# Design review: a nanobody against RecQ-mediated genome instability protein 2

The target was RecQ-mediated genome instability protein 2 from Ditrysia, and the sequence used may represent one domain of it. The site centred on a helix bearing both acidic and hydrophobic side chains, bordered by a strand and by loops near the two ends of the chain.

Target sequence: MAVNPIKYLSKDLIDKPIPLDVWLQGTIEEVVGNNILIISDNFGKVKITKLESADGVVDTKSTYCCIIGVAVNTKGLPEVQATKFIDLSMQPQMKMSWETEVQEAQLLLQGKILPTIK

Starting nanobody: QVQLQESGGGLVQPGGSLRLSCAASGFTFSGYSMYWVRQAPEKGLEWVSTIFAGSGTKYYKDSVKGRFTVSRDNAKNTLYLQMNSLKPEDAAQYYCARFNLRTRRFDYRGQGTQVTVSS

A model of the two together, with the target as the first chain:
């Protein structure tokens, strides 16, 4: 079970082996029907699919979101099939901190945050 | 200035539970990811658990996953570690620590609280 999917920036997905369990955040740039989003961060765009089957509800007024899902294409425009959608439109602090949060999570998972004495 | 003070340690039987607390002051607690680390006799510091500032995402060392739960109460400036199903190998001095992402180092930790697991 993917209890803690890995946090990525859009650029971090490029050429990663698939399938890959991912945690993304992004600005909603385009909504296509009721099941596809294009989201962006400061580094690129990601196509989000299968939203009709995901946990959570996409509100038509949503502007920023978290996507939990599975990356199924990491060449060109990455594609992530959503398992969960979280509306973050009313939580600007989450947007402001995302880039640094991804950096810290990546360091932790790579074992690069080692306990040391001062 | 920055202070971190752990409490809630003690002696417990294997399989028992303890809840550690870490009281923070002198900084904007809600803005920092907080860490639990521990040190057993004759060993170095070992990472146990992390809770991130923004998202509240929780991470655990594999050996404690499913048994320990980290949490925080930002209104009370307090970090918690609920430890269930304790094992002798969990016995250690437990510290809460603040991570500085810019320097990639822990810049503050408390004096620690002792957890002893005795069969």
């Amino acid at each position: 079970m993917a209890v803690n999917p890995i946090k990525y920036l859009s650029k971090d997905l490029i050429d990663k082996p698939i399938p890959l369990d991912v945690w993304l955040q992004g600005t909603i740039e385009e909504v296509v029907g009721n099941n596809i989003l294009i989201i962006s961060d400061n580094f690129g765009k990601v196509k989000i699919t299968k939203l009709e089957s995901a946990d959570g509800v996409v509100d038509t007024k949503s502007t920023y979101c978290c996507i939990i899902g599975v990356a199924v294409n990491t060449k060109g425009l990455p594609e992530v099939q959503a398992t969960k959608f979280i509306d973050l439109s009313m939580q600007p602090q989450m947007k402001m901190s995302w880039e640094t949060e991804v950096q810290e999570a990546q360091l932790l998972l790579q074992g690069k945050i080692l306990p040391t004495i001062k | 200035q920055v202070q971190l003070q752990e409490s809630g340690g003690g002696l417990v039987q294997p399989g028992g539970s303890l809840r550690l607390s870490c009281a923070a002051s002198g900084f904007t607690f809600s803005g920092y990811s907080m860490y639990w680390v521990r040190q057993a006799p004759e060993k170095g510091l070992e990472w146990v658990s992390t809770i991130f500032a923004g998202s509240g995402t929780k991470y655990y060392k594999d050996s404690v996953k499913g048994r320990f739960t980290v949490s925080r109460d930002n209104a009370k400036n307090t970090l918690y570690l609920q430890m269930n199903s304790l094992k002798p190998e969990d016995a250690a001095q437990y510290y809460c620590a603040r991570f500085n992402l810019r320097t990639r180092r822990f810049d503050y930790r408390g004096q620690g609280t002792q957890v002893t697991v005795s069969s």

All structures and binding changes described here were computed, and none was measured in a laboratory. At each step, a script edited the template, meaning the best design so far. Edits always refer to the binder, and target residues are identified as such.

## 1. Phe52→His + Phe99→His

Phe52 in CDR2 lay against target Glu101, Glu104, Ala105 and Leu108, while Phe99 in CDR3 touched target Glu104 and Ile113. With both changed to histidine, predicted affinity fell, and the starting design remained the template.

The variant could not be placed reliably on the target. Smaller, more polar rings may have packed poorly, but the two edits could not be judged separately.

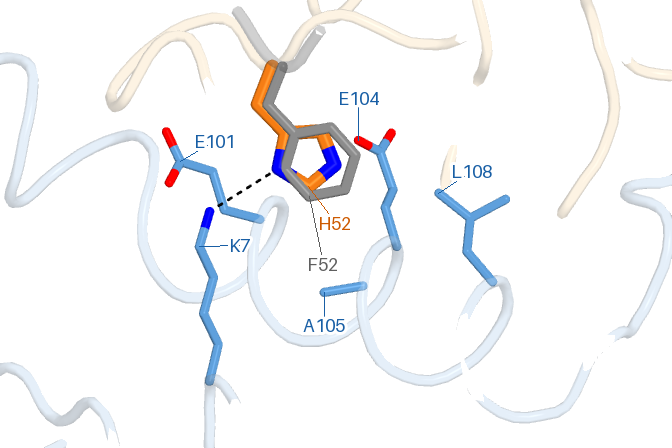
Phe52→His, with the old side chain in gray, the new one in orange, and target residues including Glu101, Glu104, Ala105 and Leu108 in blue. Here and below, any dashes link polar atoms that lie close in one sampled model; a bond that most other predictions lack is treated as absent in the text.

## 2. Thr57→Asp + Leu101→Lys

Thr57 in CDR2 hydrogen-bonded to target Lys7 and touched target Trp23. Leu101 in CDR3 rested on target Thr100 and Glu104. The pair of edits yielded a looser binder in the prediction and was dropped.

Asp57 formed a salt bridge with target Lys7 but sat near the like-charged target Glu101, and Lys101 kept only the contact with target Thr100. Repulsion, lost packing or both may have outweighed the salt bridge.

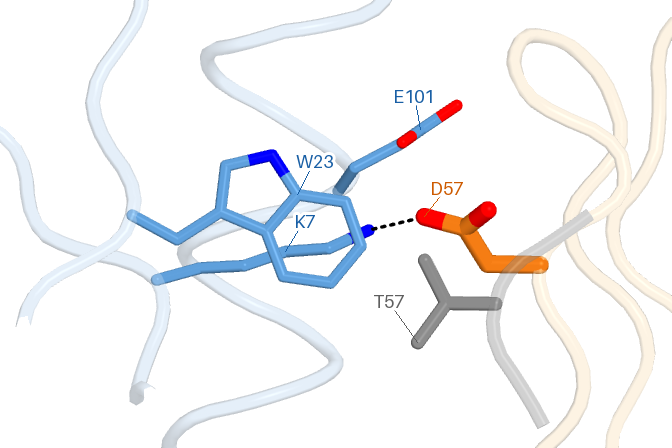
Thr57→Asp beside target Lys7, Trp23 and Glu101.

## 3. Phe52→Lys + Gly54→Trp

Phe52 covered part of the target helix, and its CDR2 neighbour Gly54 only grazed target Met94, Ser97 and Glu101. Modelled binding by this variant trailed far behind that of the template, which was kept.

No dependable arrangement of the complex emerged. Burying a charge and crowding the loop with an indole ring were both plausible causes.

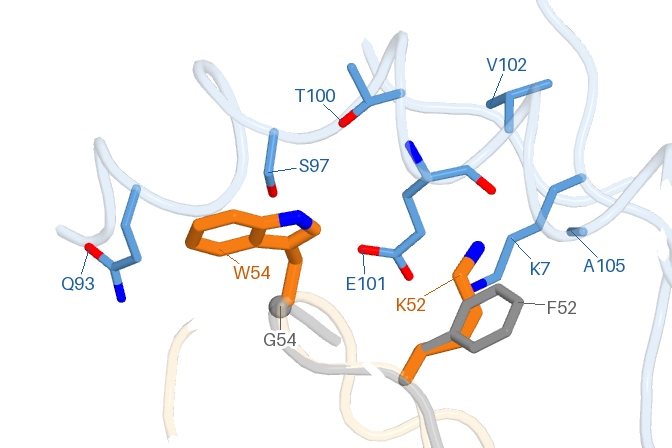
Phe52→Lys + Gly54→Trp laid onto the template's pose, near target Lys7, Ser97, Glu101 and Ala105.

## 4. Ser55→Thr + Arg105→Ser

Ser55 in CDR2 hydrogen-bonded to target Lys7 and Glu101, while Arg105 in CDR3 brushed target Lys118. The predicted effect was stronger binding, and both edits entered the template.

Thr55 preserved the hydrogen bonds and added packing against target Trp23, Trp98 and Glu101. Ser105 just reached target Thr116. Threonine's extra methyl group probably filled space while its hydroxyl went on serving the polar partners, although removing the arginine may also have contributed.

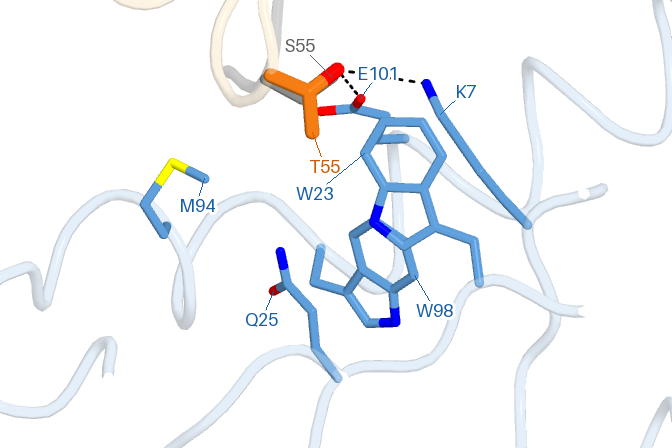
Ser55→Thr among target Lys7, Trp23, Met94, Trp98 and Glu101.

## 5. Ser105→Lys

Ser105 made only a glancing contact with target Thr116. When lysine was put in its place, predicted affinity held, and the template kept serine.

Lys105 found no lasting partner, which suggested an exposed position. Since restoring a positive charge here cost little, Thr55 seemed the likelier source of the gain in step 4.

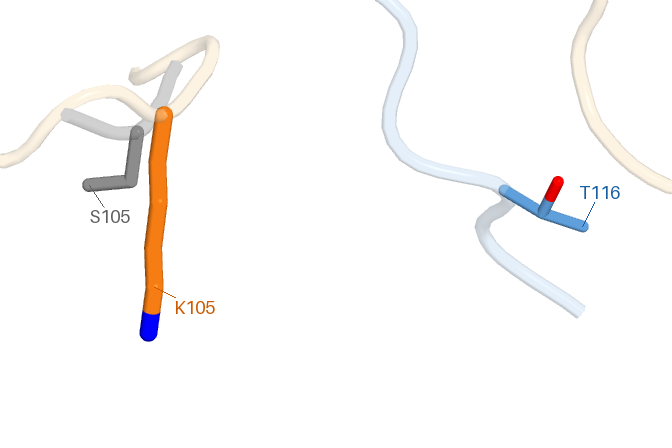
Ser105→Lys near target Thr116.

## 6. Tyr35→His

Tyr35 in CDR1 hydrogen-bonded to target Glu104 and leaned on target Leu108 and Ile113. Histidine here yielded a binder computed to be about equivalent to the template, and it was not adopted.

His35 kept the hydrogen bond but lost both hydrophobic contacts. The bond may have been this position's main contribution, though packing gained elsewhere, including binder Tyr59 on target Leu109, could have offset a loss.

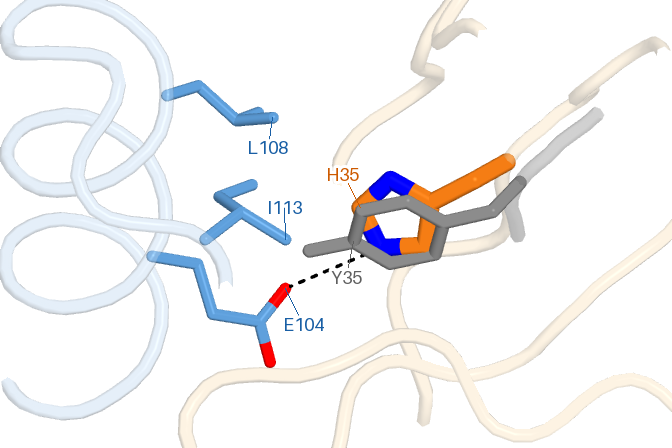
Tyr35→His with target Glu104, Leu108 and Ile113.

## 7. Thr50→Met

Thr50 in CDR2 sat against target Leu108. Predicted binding by the methionine variant far surpassed that of the template, and the edit was carried forward.

Met50 touched the same leucine. Around it, binder Ser33 gained a hydrogen bond to target Glu104, binder Tyr35 packed against that glutamate, and binder Trp47 reached target Met1. A longer, flexible, nonpolar side chain probably suited the leucine better and helped the neighbouring residues settle.

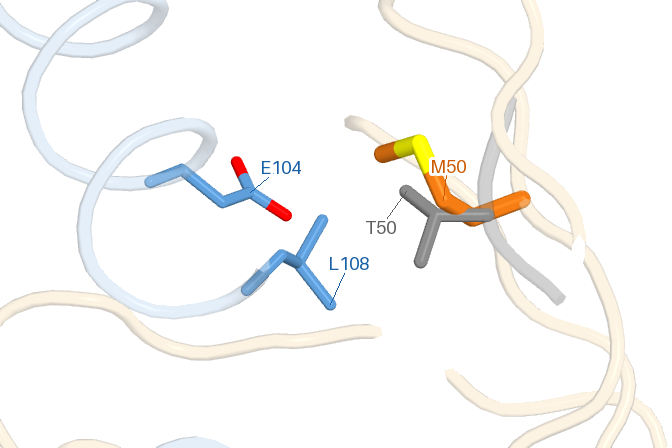
Thr50→Met beside target Glu104 and Leu108.

## 8. Phe52→Met

In the new template, Phe52 lay across target Glu101, Glu104 and Ala105. The expected effect of methionine was weaker binding, so phenylalanine stayed.

Met52 reached the same residues, but binder Thr55 lost target Trp98, and binder Trp47 and Tyr59 lost target Met1. A flexible chain apparently supported the surrounding interface less well than a flat, rigid ring.

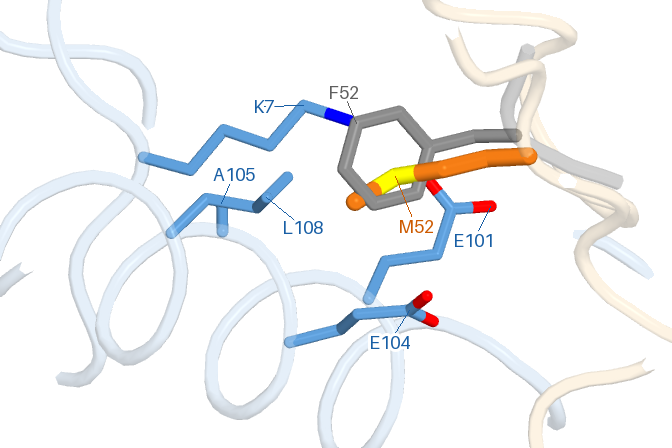
Phe52→Met against target Glu101, Glu104 and Ala105.

## 9. Leu101→Thr

Binder Leu101 touched target Thr100 and Gln103. With threonine substituted, computed affinity stayed about level, and the template was unchanged.

Thr101 retained the contact with target Thr100, and binder Phe106 gained a main-chain hydrogen bond with target Lys118. This fairly polar part of the helix did not appear to require a large hydrophobic partner.

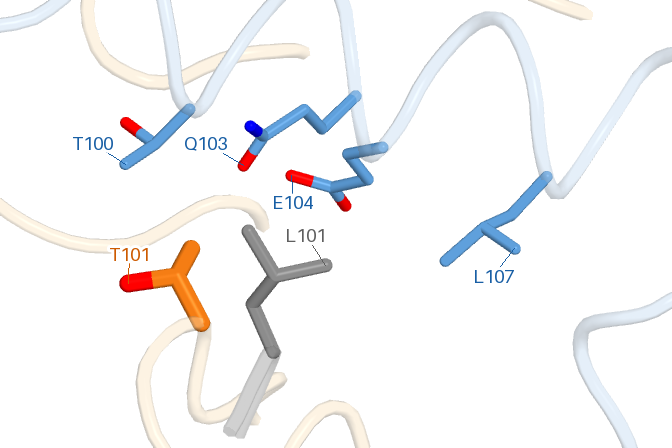
Leu101→Thr near target Thr100, Gln103, Glu104 and Leu107.

## 10. Thr55→Gln

Thr55 nestled among target Trp23, Met94 and Trp98, and bonded to target Glu101 through both side chain and backbone. Glutamine yielded a much looser binder in the prediction and was rejected.

Gln55 hydrogen-bonded to target Gln25 and still touched target Met94, but gave up the glutamate and both tryptophans. The site seemed to prefer a short hydroxyl side chain, as serine and threonine had both bonded to that glutamate.

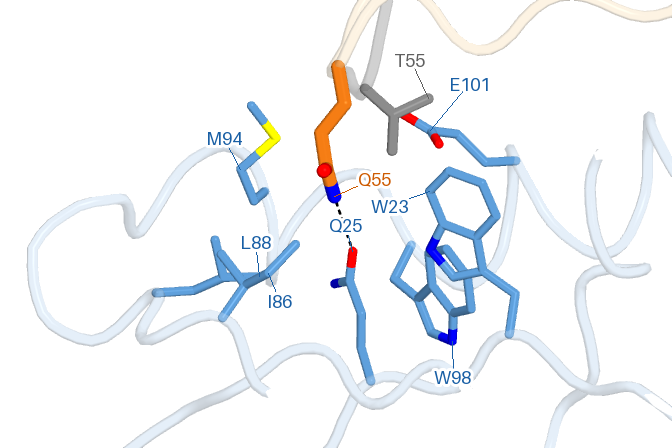
Thr55→Gln among target Trp23, Gln25, Met94, Trp98 and Glu101.

## 11. Phe52→Gly + Ser105→Glu

Phe52 rested on target Glu101, Glu104 and Ala105, while Ser105 skimmed target Thr116. Modelled binding by the variant fell far short of the template's, and neither edit was kept.

Neither new residue held a stable contact, and binder Tyr35 and Met50 both lost target Leu108. Removing the ring was the likelier cause, given the earlier tolerance at binder position 105, but glutamate there was not tested alone.

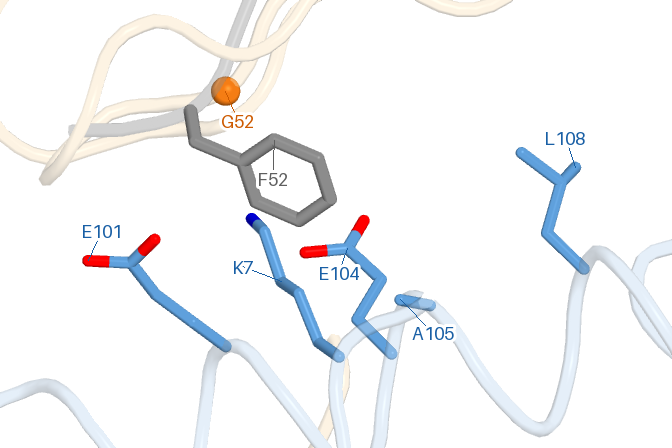
Phe52→Gly with target Glu101, Glu104, Ala105 and Leu108.

## 12. Tyr35→Ile + Thr57→Glu

Tyr35 bonded to target Glu104 and touched target Leu108 and Ile113. Thr57 bonded to target Lys7 and touched target Trp23. The computed effect was much weaker binding, and the template stood.

Ile35, which has no side-chain hydrogen-bond donor, lost steady contact with the target. Glu57 formed a salt bridge with target Lys7 but approached target Glu101, as aspartate had. The missing bond and the like charges could each have contributed.

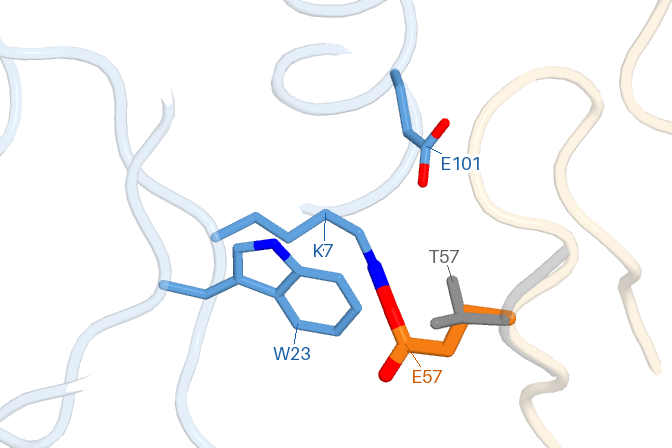
Thr57→Glu beside target Lys7, Trp23 and Glu101.

## 13. Phe52→Ile

The Phe52 ring spanned target Glu101, Glu104 and Ala105. When isoleucine replaced it, predicted affinity dropped sharply, and the edit was discarded.

The modelled complex was too uncertain for its contacts to be read. Hydrophobicity alone seemed insufficient, perhaps because a short, branched side chain could not reproduce the ring's broad face.

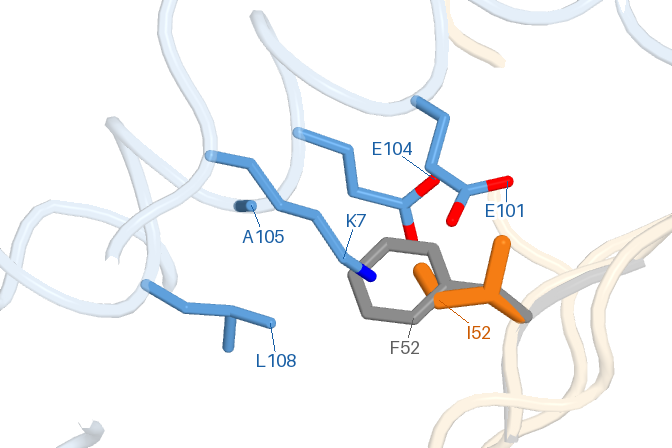
Phe52→Ile laid onto the template's pose, near target Glu101, Glu104, Ala105 and Leu108.

## 14. Phe52→Trp

This edit placed a larger aromatic group where Phe52 met the same patch of target helix. It yielded a binder predicted to be far looser, and the template kept phenylalanine.

Again there was no trustworthy placement. The indole may have been too large, which, together with the other substitutions, pointed to a close fit around the phenyl ring.

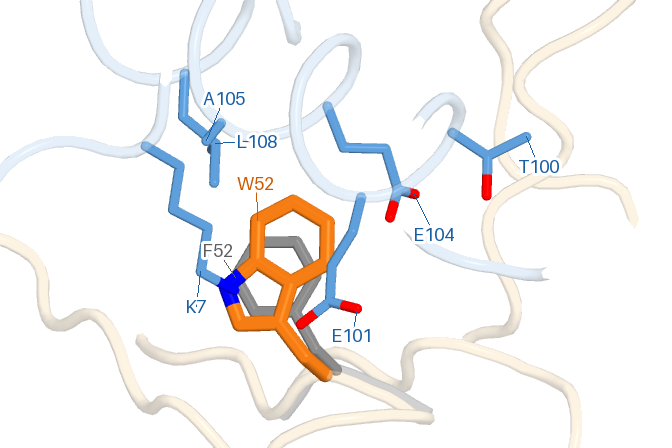
Phe52→Trp with target Lys7, Thr100, Glu101, Glu104 and Ala105.

## 15. Gly54→Gln

Gly54 lay at the edge of contact with target Met94, Ser97 and Glu101. Computed binding by the glutamine variant lagged far behind the template's, so glycine was retained.

Gln54 touched target Ser97, and its backbone bonded to target Glu101. However, binder Met50 lost target Leu108, binder Thr55 lost target Trp23, and binder Trp47 lost target Met1. Replacing glycine may have shifted CDR2 away from more valuable packing.

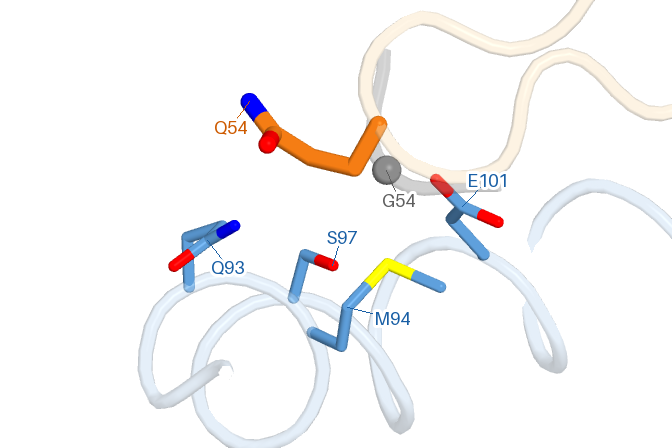
Gly54→Gln near target Gln93, Met94, Ser97 and Glu101.

## 16. Gly54→Phe + Thr57→Glu

Gly54 scarcely met the target helix, while Thr57 engaged target Lys7 and Trp23. The expected result of the pair was weaker binding, and the template did not change.

Phe54 lay against target Gln93, Ser97 and Glu101, and Glu57 again formed a salt bridge with target Lys7. Binder Trp47 and Tyr59 lost target Met1, suggesting another shift in seating. Neither edit was isolated, but the smaller penalty than in step 15 argued against bulk alone explaining the losses at binder position 54.

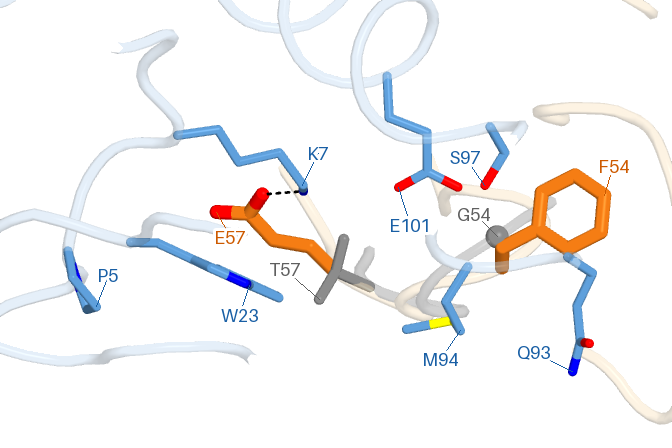
Gly54→Phe + Thr57→Glu with target Lys7, Trp23, Gln93, Ser97 and Glu101.

## 17. Phe99→Leu

Phe99 touched target Glu104 and Ile113. When leucine was put there, predicted affinity rose, and the variant became the template.

Leu99 kept both partners. Binder Arg104 gained a main-chain hydrogen bond with target Leu114, and binder Tyr108 gained packing and a backbone hydrogen bond to target Lys118, although binder Ser33 and Phe52 lost contacts with target Glu104. The smaller side chain may have let CDR3 lie closer to the target's C-terminal loop.

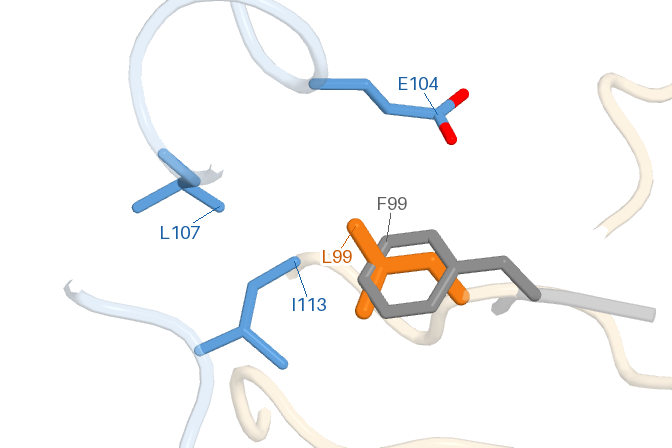
Phe99→Leu beside target Glu104, Leu107 and Ile113.

## 18. Arg104→Glu

Arg104 in CDR3 lay on target Leu107 and shared a main-chain hydrogen bond with target Leu114. Reversing its charge yielded a looser binder in the prediction, so arginine stayed.

The new glutamate kept both interactions, so local contacts did not explain the result. Farther away, binder Trp47 and Tyr59 lost contacts with the target's N-terminus. An added negative charge may have been unfavorable near the acidic helix.

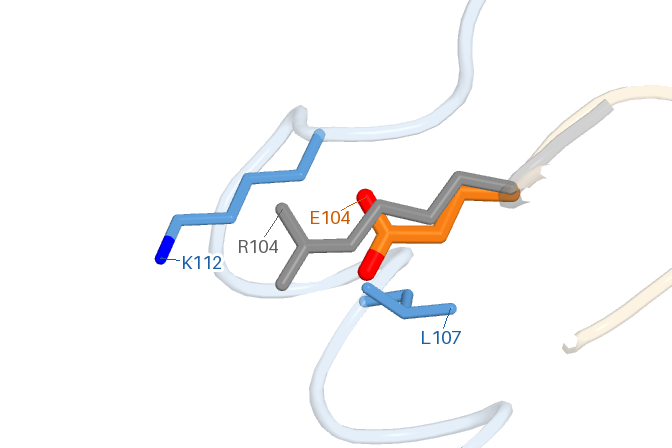
Arg104→Glu near target Leu107 and Lys112.

## The resulting design

The best design was the template from step 17, carrying Thr50→Met + Ser55→Thr + Phe99→Leu + Arg105→Ser. It was predicted to bind far better than the starting nanobody, and its interface was modelled with confidence.

Final sequence: QVQLQESGGGLVQPGGSLRLSCAASGFTFSGYSMYWVRQAPEKGLEWVSMIFAGTGTKYYKDSVKGRFTVSRDNAKNTLYLQMNSLKPEDAAQYYCARLNLRTRSFDYRGQGTQVTVSS

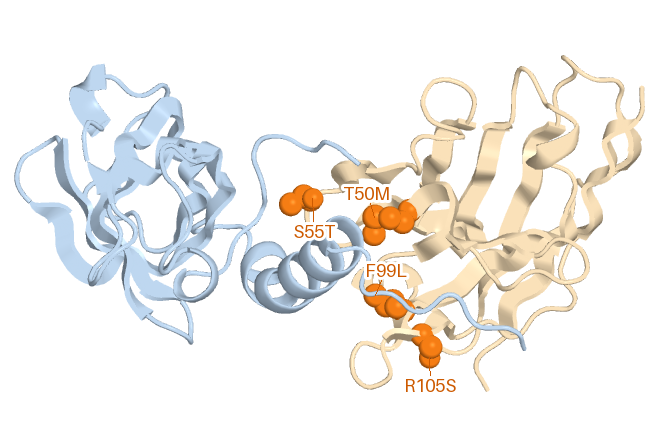
The final complex, with the target in pale blue, the binder in pale orange, and the side chains that differ from the start as orange spheres.

## What this target wants from a binder

The predictions favored a closely fitted CDR2: methionine at binder position 50 against target Leu108, phenylalanine at 52 on the helix, and glycine at 54. At 55 and 57 they favored short hydroxyl side chains, with threonines supplying hydrogen bonds around target Lys7 and Glu101 while packing against target Trp23.

Outside CDR2, they favored a ring able to donate a hydrogen bond from binder position 35 to target Glu104, with tyrosine and histidine about equal. In CDR3, leucine was preferred to phenylalanine at 99, beside target Ile113, and arginine to glutamate at 104. Binder positions 101 and 105 were more forgiving, accepting threonine and lysine respectively.

The predictions argued against replacing binder Phe52 or Gly54, or lengthening Thr55 to glutamine. Every variant with an acid at binder position 57 also fared worse despite its salt bridge, though each carried a second edit. Overall, they favored modest changes in nonpolar shape that preserved the hydrogen bonds from binder positions 35, 55 and 57.